User: The target is a YugN-like family protein from Thermoactinomycetaceae: MIFYDSKTKGIKKEFGEMEKLMKKLGFVRWSWDYERVTYDYKLSANGVSYYLRLSGDVVNDKRLEHPKALLELGTPVFSRHFFPHGLDDTAEVPEELKEEVQQLLNDLEKALLEEKK

The starting nanobody, numbered sequentially rather than by an antibody scheme: QVQLQESGGGLVQAGGSLRLSCAASGSISSISESGWYRQAPGKEREFVAAIRWNGDTNYADSVKGRFTISRDNAKNTVYLQMNSLKPEDTAVYYCAVNLDYDTNNVYWGQGTQVTVSS

Predicted structure:
């Protein structure tokens, strides 16, 4: 499920700051290369694992490994764990998780919209 | 080409333990996720456990607290430690590996029998 109403899309944050912020929010880095990072927050309901995922792409002249690589963030995606095929992003948020996912989206937006100076 | 070899299955008394291994061989540069399914006679194949390349683990509710998935990346091997085994754990256990989620490069093992007697 893609959260098109989330205000995360287009937010820019430096990679070094993003790493600290996402860790504090409970996200774990899933993957990265020189141009893109993906963060996952793990959720569980009824014996099934889910992830709230947020990715960012580098938009300045630095590689992602640099703490001043500037990330442009995308839209949060909710996905069901679907081994061995990875994640299923067509899954709806189960009723048991709706309040937690909404709170997590609110916390994520609040933290990302806060300007650093 | 990649081949998976399961081992460690067998007959065990209820309450006992087994450790399954799945060794991947061939042209392997990375593993996105590896894990286990099981299938009992007359039942659909069910998810047991998986480990993602970043170390994150997922378990079916029926095995949480009893089974532990782990891996040895140097050997391209995934393990399933099965403790407190129950007769309902009796099944053929299949290893599966996805080398790269972008290409959906999935391989399956031949399966290993686990039989838990009461």
């Amino acid at each position: 499920m893609i959260f098109y109403d989330s205000k995360t899309k287009g937010i820019k944050k430096e990679f070094g700051e993003m790493e600290k912020l996402m860790k504090k929010l409970g996200f774990v880095r899933w993957s990265w290369d020189y141009e893109r990072v993906t963060y996952d927050y793990k959720l569980s309901a009824n014996g099934v694992s889910y992830y709230l995922r947020l990715s960012g792409d580098v938009v300045n002249d630095k590689r992602l490994e640099h703490p001043k690589a500037l990330l442009e963030l995308g839209t949060p995606v909710f996905s069901r764990h679907f081994f061995p095929h990875g994640l299923d992003d067509t899954a709806e948020v189960p009723e048991e998780l709706k309040e937690e996912v909404q709170q997590l989206l609110n916390d994520l937006e609040k933290a990302l919209l806060e300007e650093k100076k | 080409q990649v081949q998976l070899q399961e081992s460690g299955g067998g007959l065990v008394q209820a309450g006992g333990s087994l450790r399954l291994s799945c060794a991947a061989s061939g042209s392997i540069s990375s593993i996105s996720e590896s894990g286990w399914y099981r299938q009992a006679p007359g039942k659909e194949r069910e998810f047991v456990a998986a480990i993602r390349w970043n170390g994150d683990t997922n378990y079916a509710d029926s095995v949480k607290g009893r089974f532990t998935i782990s891996r040895d990346n140097a050997k391209n091997t995934v393990y399933l430690q099965m403790n407190s085994l129950k007769p309902e754990d009796t099944a053929v256990y299949y290893c599966a590996v996805n080398l790269d989620y972008d290409t959906n490069n999935v391989y399956w093992g031949q399966g290993t029998q686990v039989t838990v007697s009461s």

Expert: Every structure and outcome here is computed, and none comes from an experiment.

User: The starting design is the baseline. Its R52, in CDR2, forms a salt bridge with target D40, hydrogen-bonds to target Y51, and rests against target W30 and Y51, near the like-charged target R53. Rate R52M for its predicted effect on binding.

Expert: Neutral, most likely, so the baseline stays. Methionine gives up those contacts and leans on target H81 and L87, while binder W53 and N54 lose hydrogen bonds to the target's backbone. The new nonpolar contacts may offset the losses.

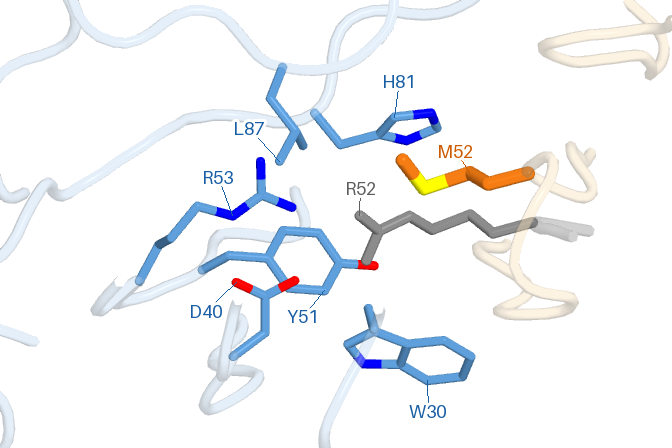
R52M near target W30, D40, Y51, R53, H81 and L87, with the old side chain gray, the new one orange and target residues blue. In every panel, a dashed line is a polar contact in that particular model; a bond that most other predictions lack is treated as absent in the text.

User: R52S puts a short side chain in place of that arginine's reach to target D40. Is predicted binding stronger or weaker?

Expert: Much weaker. The model cannot place this variant reliably. Serine is probably too short to supply either arginine's contacts or methionine's alternatives.

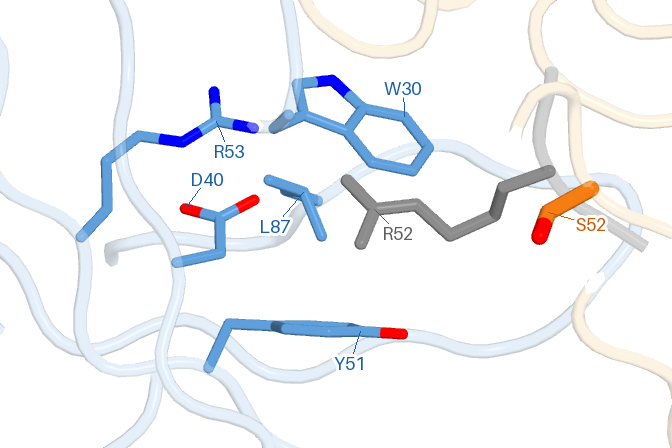
R52S with target W30, D40, Y51, R53 and L87.

User: Binder Y59, in CDR2, only grazes target G47, while N98, in CDR3, hydrogen-bonds to the backbone of target P84. What's Y59H/N98G predicted to do to binding?

Expert: Likely diminish it sharply, with no dependable bound structure. Glycine removes the hydrogen-bonding side chain and may loosen CDR3, but the two edits' effects cannot be separated.

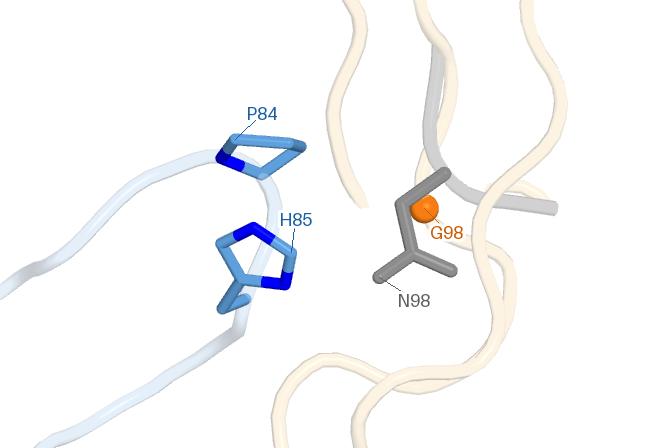
N98G beside target P84 and H85.

User: Rate the predicted effect of R52A, which trims the binder side chain lying against target W30 and Y51 to a methyl group.

Expert: Very harmful, most likely. The complex becomes uncertain, as with serine. Being nonpolar is apparently not enough without methionine's length.

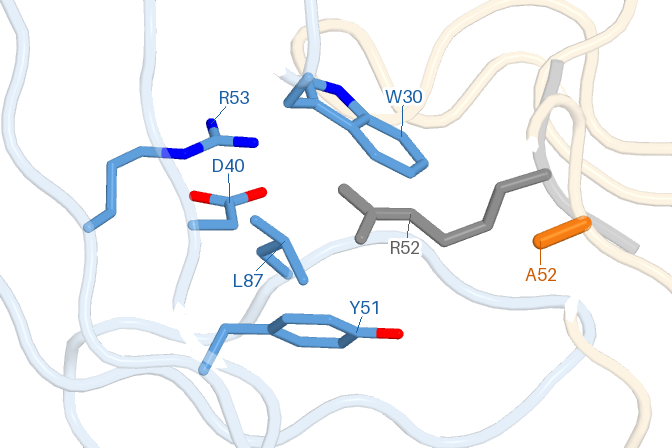
R52A with target W30, D40, Y51, R53 and L87.

User: Binder N58, in CDR2, hydrogen-bonds to target K42, S49 and Y51 and touches target H81. Pick the word for N58F's predicted binding: stronger or weaker?

Expert: Weaker. Phenylalanine touches the same residues but cannot form those hydrogen bonds. Binder D56 also loses its salt bridge to target K42, and binder W53 and N54 lose their bonds to the target's backbone. The ring seems to disturb a polar network suited to a small amide.

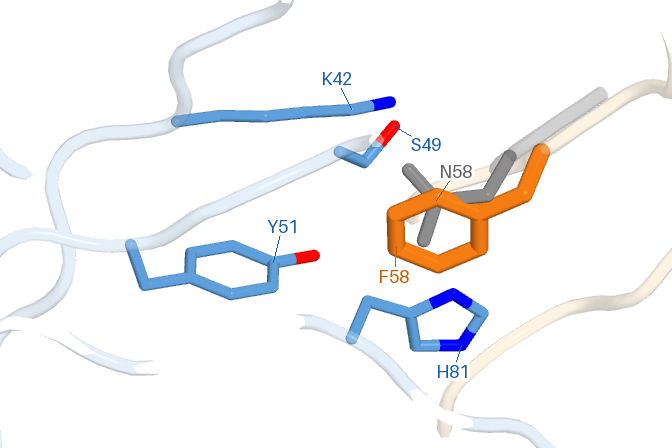
N58F among target K42, S49, Y51 and H81.

User: N54G/N58Y changes that same amide along with binder N54, which sits in CDR2, hydrogen-bonds to target R29's backbone and touches target W30. What's the expected effect on binding?

Expert: Likely a large loss, and no trustworthy arrangement emerges. Removing one amide and replacing another with a ring may unsettle CDR2, though this pair alone cannot assign the blame.

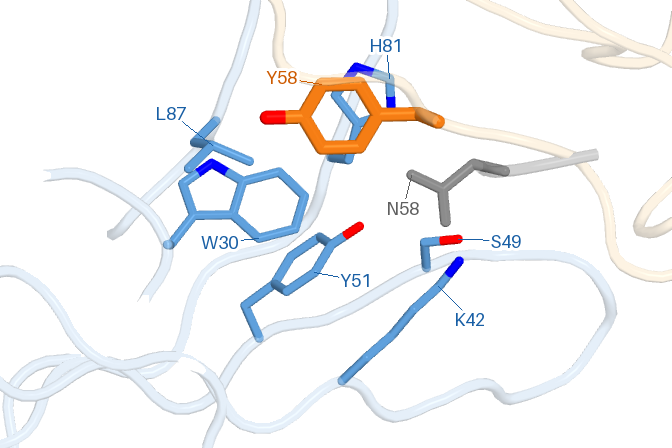
N58Y with target W30, K42, S49, Y51, H81 and L87.

User: Binder E33, in CDR1, hydrogen-bonds to target H81 and lies against both it and target F83. Rate E33D for predicted binding.

Expert: Very harmful, most likely. The model no longer settles on a binding mode. Aspartate keeps the charge but is a carbon shorter, which suggests that reaching target H81 matters.

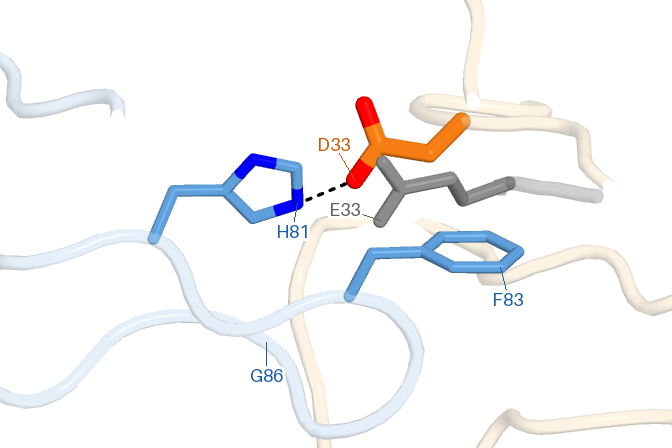
E33D near target H81, F83 and G86.

User: N58D puts an acid where the binder's amide bonds to target K42, S49 and Y51. Is predicted binding stronger or weaker?

Expert: Far weaker, with the nanobody's placement in doubt. An acid near a lysine might look attractive, but aspartate cannot donate hydrogen bonds as asparagine does. It may also repel the binder's D56, already paired with target K42.

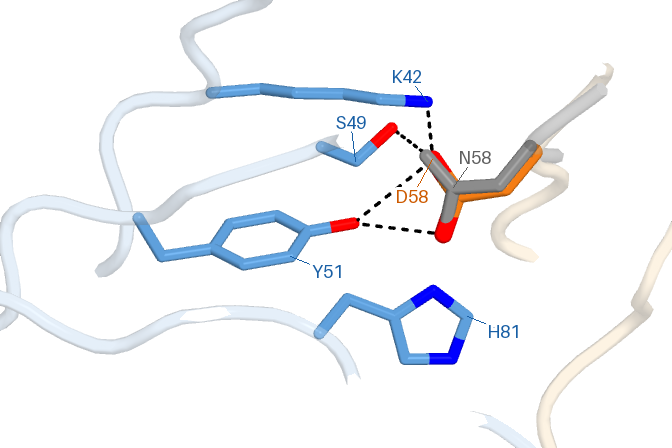
N58D among target K42, S49, Y51 and H81.

User: Binder G35, in CDR1, just brushes target F83, and binder N98 bonds to target P84's backbone. What's G35A/N98S predicted to do?

Expert: Likely diminish binding greatly, leaving no reliable complex. Alanine could crowd target F83, or serine could fall short of target P84. Both variants that change N98 fare badly, but each includes another edit.

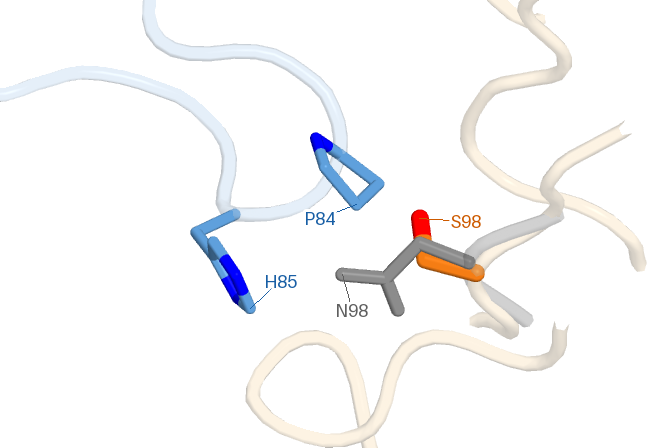
N98S near target P84 and H85, with the variant laid onto the baseline's pose.

User: Binder A50, in CDR2, sits against target F83. Rate A50W as a change to predicted binding.

Expert: Very harmful, most likely. Tryptophan touches target H81 as well as F83, but binder F47 loses contact with that histidine. The bond from binder N54 to target R29 and the salt bridge from binder D56 to target K42 also disappear. The large ring probably pushes its neighbors out of position.

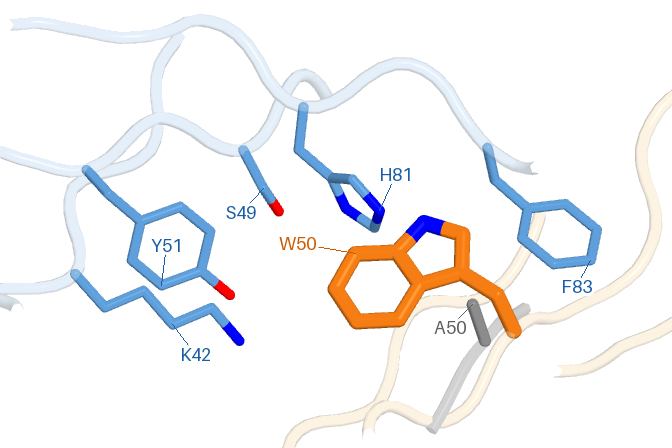
A50W with target K42, S49, Y51, H81 and F83.

User: E33I/R52S replaces the binder's partners for target H81 and D40 together. Stronger or weaker, by prediction?

Expert: Much weaker, and the model finds no convincing fit. R52S alone already does this, so all we learn about isoleucine is that it offers no rescue.

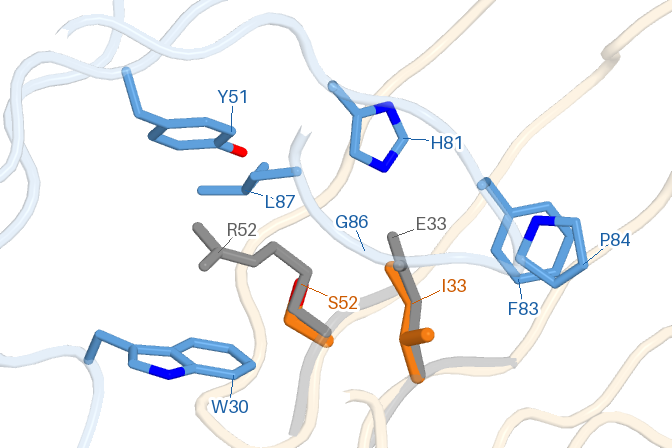
E33I/R52S near target W30, Y51, H81, F83, P84, G86 and L87, laid onto the baseline's pose.

User: R52H puts a ring where the binder's arginine meets target W30, D40 and Y51. What's it expected to do to binding?

Expert: Likely diminish it. Histidine touches and hydrogen-bonds to target W30 but no longer engages target D40 or Y51. Binder N54, D56 and Y101 also lose contacts with target R29, Y51 and W30, respectively. The ring seems to fill this space only partly.

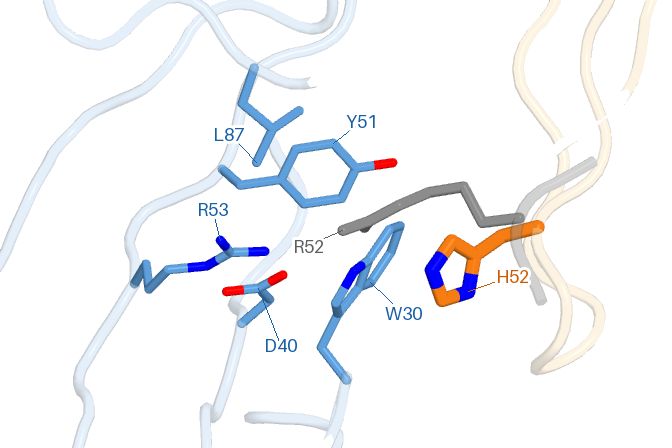
R52H with target W30, D40, Y51, R53 and L87.

User: Binder N54 bonds to target R29's backbone. Binder D56, also in CDR2, forms a salt bridge with target K42 and both touches and hydrogen-bonds to target Y51. Rate N54V/D56L for predicted binding.

Expert: Very harmful, most likely, with no clear docking arrangement. Neither hydrophobic side chain can make those polar interactions, a plausible cause, though each edit's share is unknown.

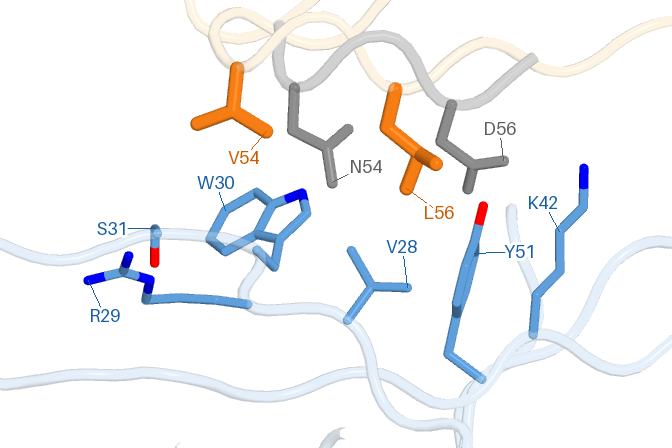
N54V/D56L near target V28, R29, W30, S31, K42 and Y51.

User: R52K keeps the positive charge that the binder presents to target D40. Is predicted binding stronger or weaker?

Expert: Far weaker. The bound structure is too uncertain to show why. Since uncharged methionine is tolerated, charge alone cannot explain this position. Lysine may lack both arginine's broad hydrogen-bonding tip and methionine's nonpolar end.

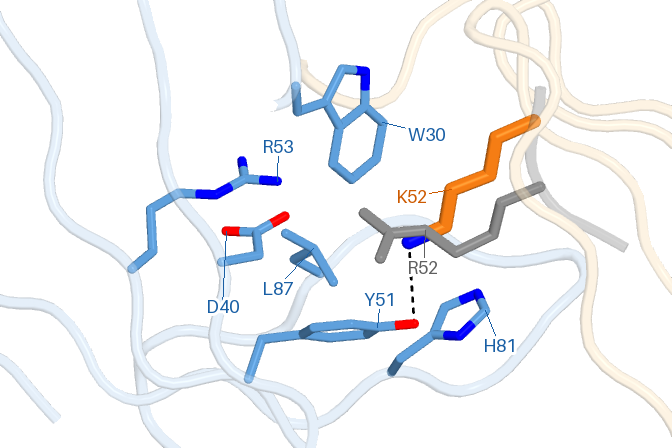
R52K with target W30, D40, Y51, R53, H81 and L87.

User: What's N58Y alone predicted to do, replacing the binder amide that bonds to target K42, S49 and Y51?

Expert: Likely diminish binding. Tyrosine touches those residues and target H81, but hydrogen-bonds only to Y51. Binder F47 and R52 lose their packing against target H81 and Y51, respectively, and binder W53 loses its bond to target W30. As with phenylalanine, bulk seems a poor substitute for the amide. The loss is smaller than with N54G/N58Y, suggesting that N54G adds harm in that pair.

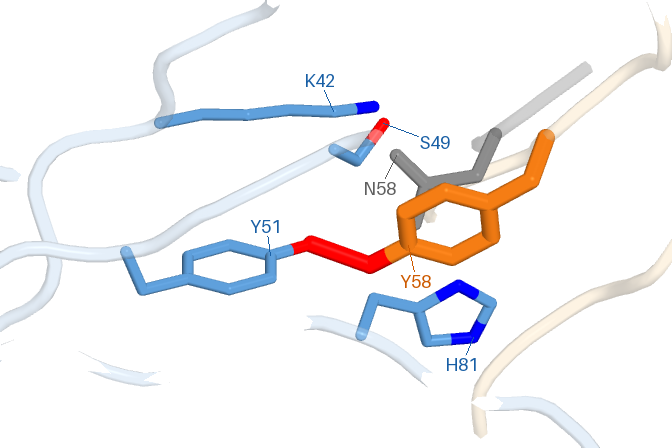
N58Y among target K42, S49, Y51 and H81.

User: Binder W53, in CDR2, hydrogen-bonds to target W30's backbone and rests against target W30 and S31. Rate W53L for predicted binding.

Expert: Beneficial, most likely, and this variant becomes the baseline. Leucine keeps only the nonpolar contact with target W30. The contacts do not explain the gain, though a smaller side chain may sit more easily beside that ring.

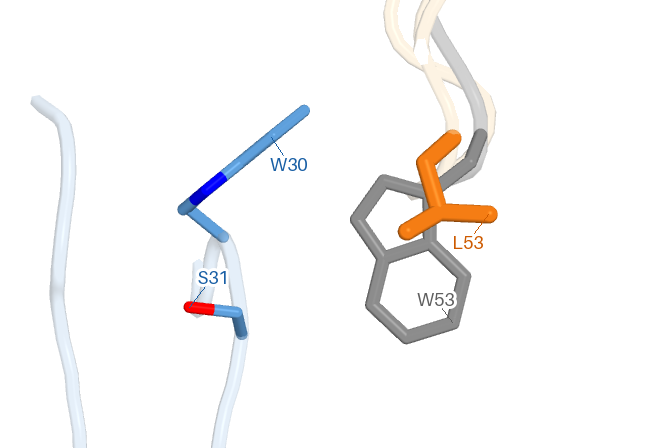
W53L beside target W30 and S31.

User: In this baseline's CDR3, Y101 touches target W30 and G86, and N104 hydrogen-bonds to target H85. Is Y101L/N104E predicted to bind more strongly or more weakly?

Expert: More strongly, so both edits join W53L in the baseline. Leucine lies against target W30 and S31, while glutamate keeps a hydrogen bond to target H85 and now nestles against it too. Binder D102 has a salt bridge to target R53 in this model, although binder E33 stops pressing against target H81 and binder R52 loses its hydrogen bond to target Y51. CDR3 may fit better overall, but neither edit can be credited alone.

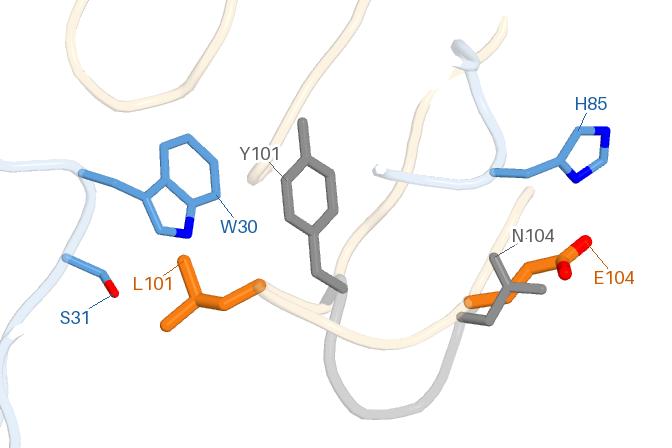
Y101L/N104E near target W30, S31 and H85, with the previous binder laid onto the new pose.

User: Here binder E33 still bonds to target H81 and touches target F83, while binder R52 pairs with target D40 and lies against target W30 and Y51. What's E33I/R52S predicted to do on this baseline?

Expert: Likely diminish binding sharply, again without a credible complex, so the baseline stays. The carried edits apparently cannot make up for replacing these two side chains.

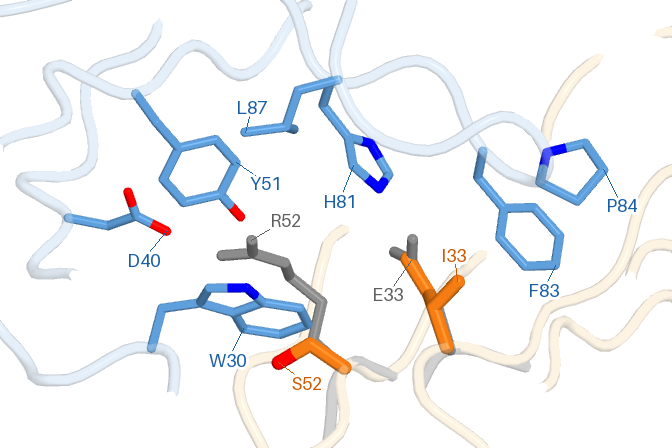
E33I/R52S near target W30, D40, Y51, H81, F83, P84 and L87, laid onto the baseline's pose.

User: Which design is best overall?

Expert: W53L/Y101L/N104E, which has a confidently modelled interface and is predicted to bind far better than the start: QVQLQESGGGLVQAGGSLRLSCAASGSISSISESGWYRQAPGKEREFVAAIRLNGDTNYADSVKGRFTISRDNAKNTVYLQMNSLKPEDTAVYYCAVNLDLDTENVYWGQGTQVTVSS

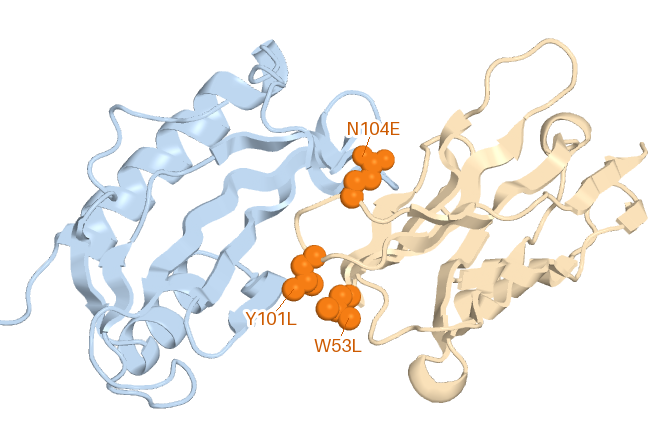
The final complex, with the target pale blue, the binder pale orange and the side chains that differ from the start as orange spheres.

User: What does this target want from a binder?

Expert: The predictions favor a close fit around target F83 and P84, supplied by binder Y37, F47, A50, A96, V106 and W108. Of these, only A50 is varied, and it fares far better than tryptophan. Beside them, binder E33 appears to need its full length to reach target H81.

Target K42, S49 and Y51 suit polar partners, with a neutral amide at binder 58 and probably the acid at 56. At binder 52, the predictions favor arginine, which pairs with target D40, or about equally methionine. Leucine at binder 53 suits target W30, and leucine at 101 with glutamate at 104 is favored as a pair, facing target W30 and H85. Binder N54 and N98 bond to the target's backbone and look worth keeping, though they change only in paired edits.

The predictions argue against serine, alanine, histidine or lysine at binder 52, aromatic rings or aspartate at 58, aspartate at 33, and tryptophan's bulk at 50.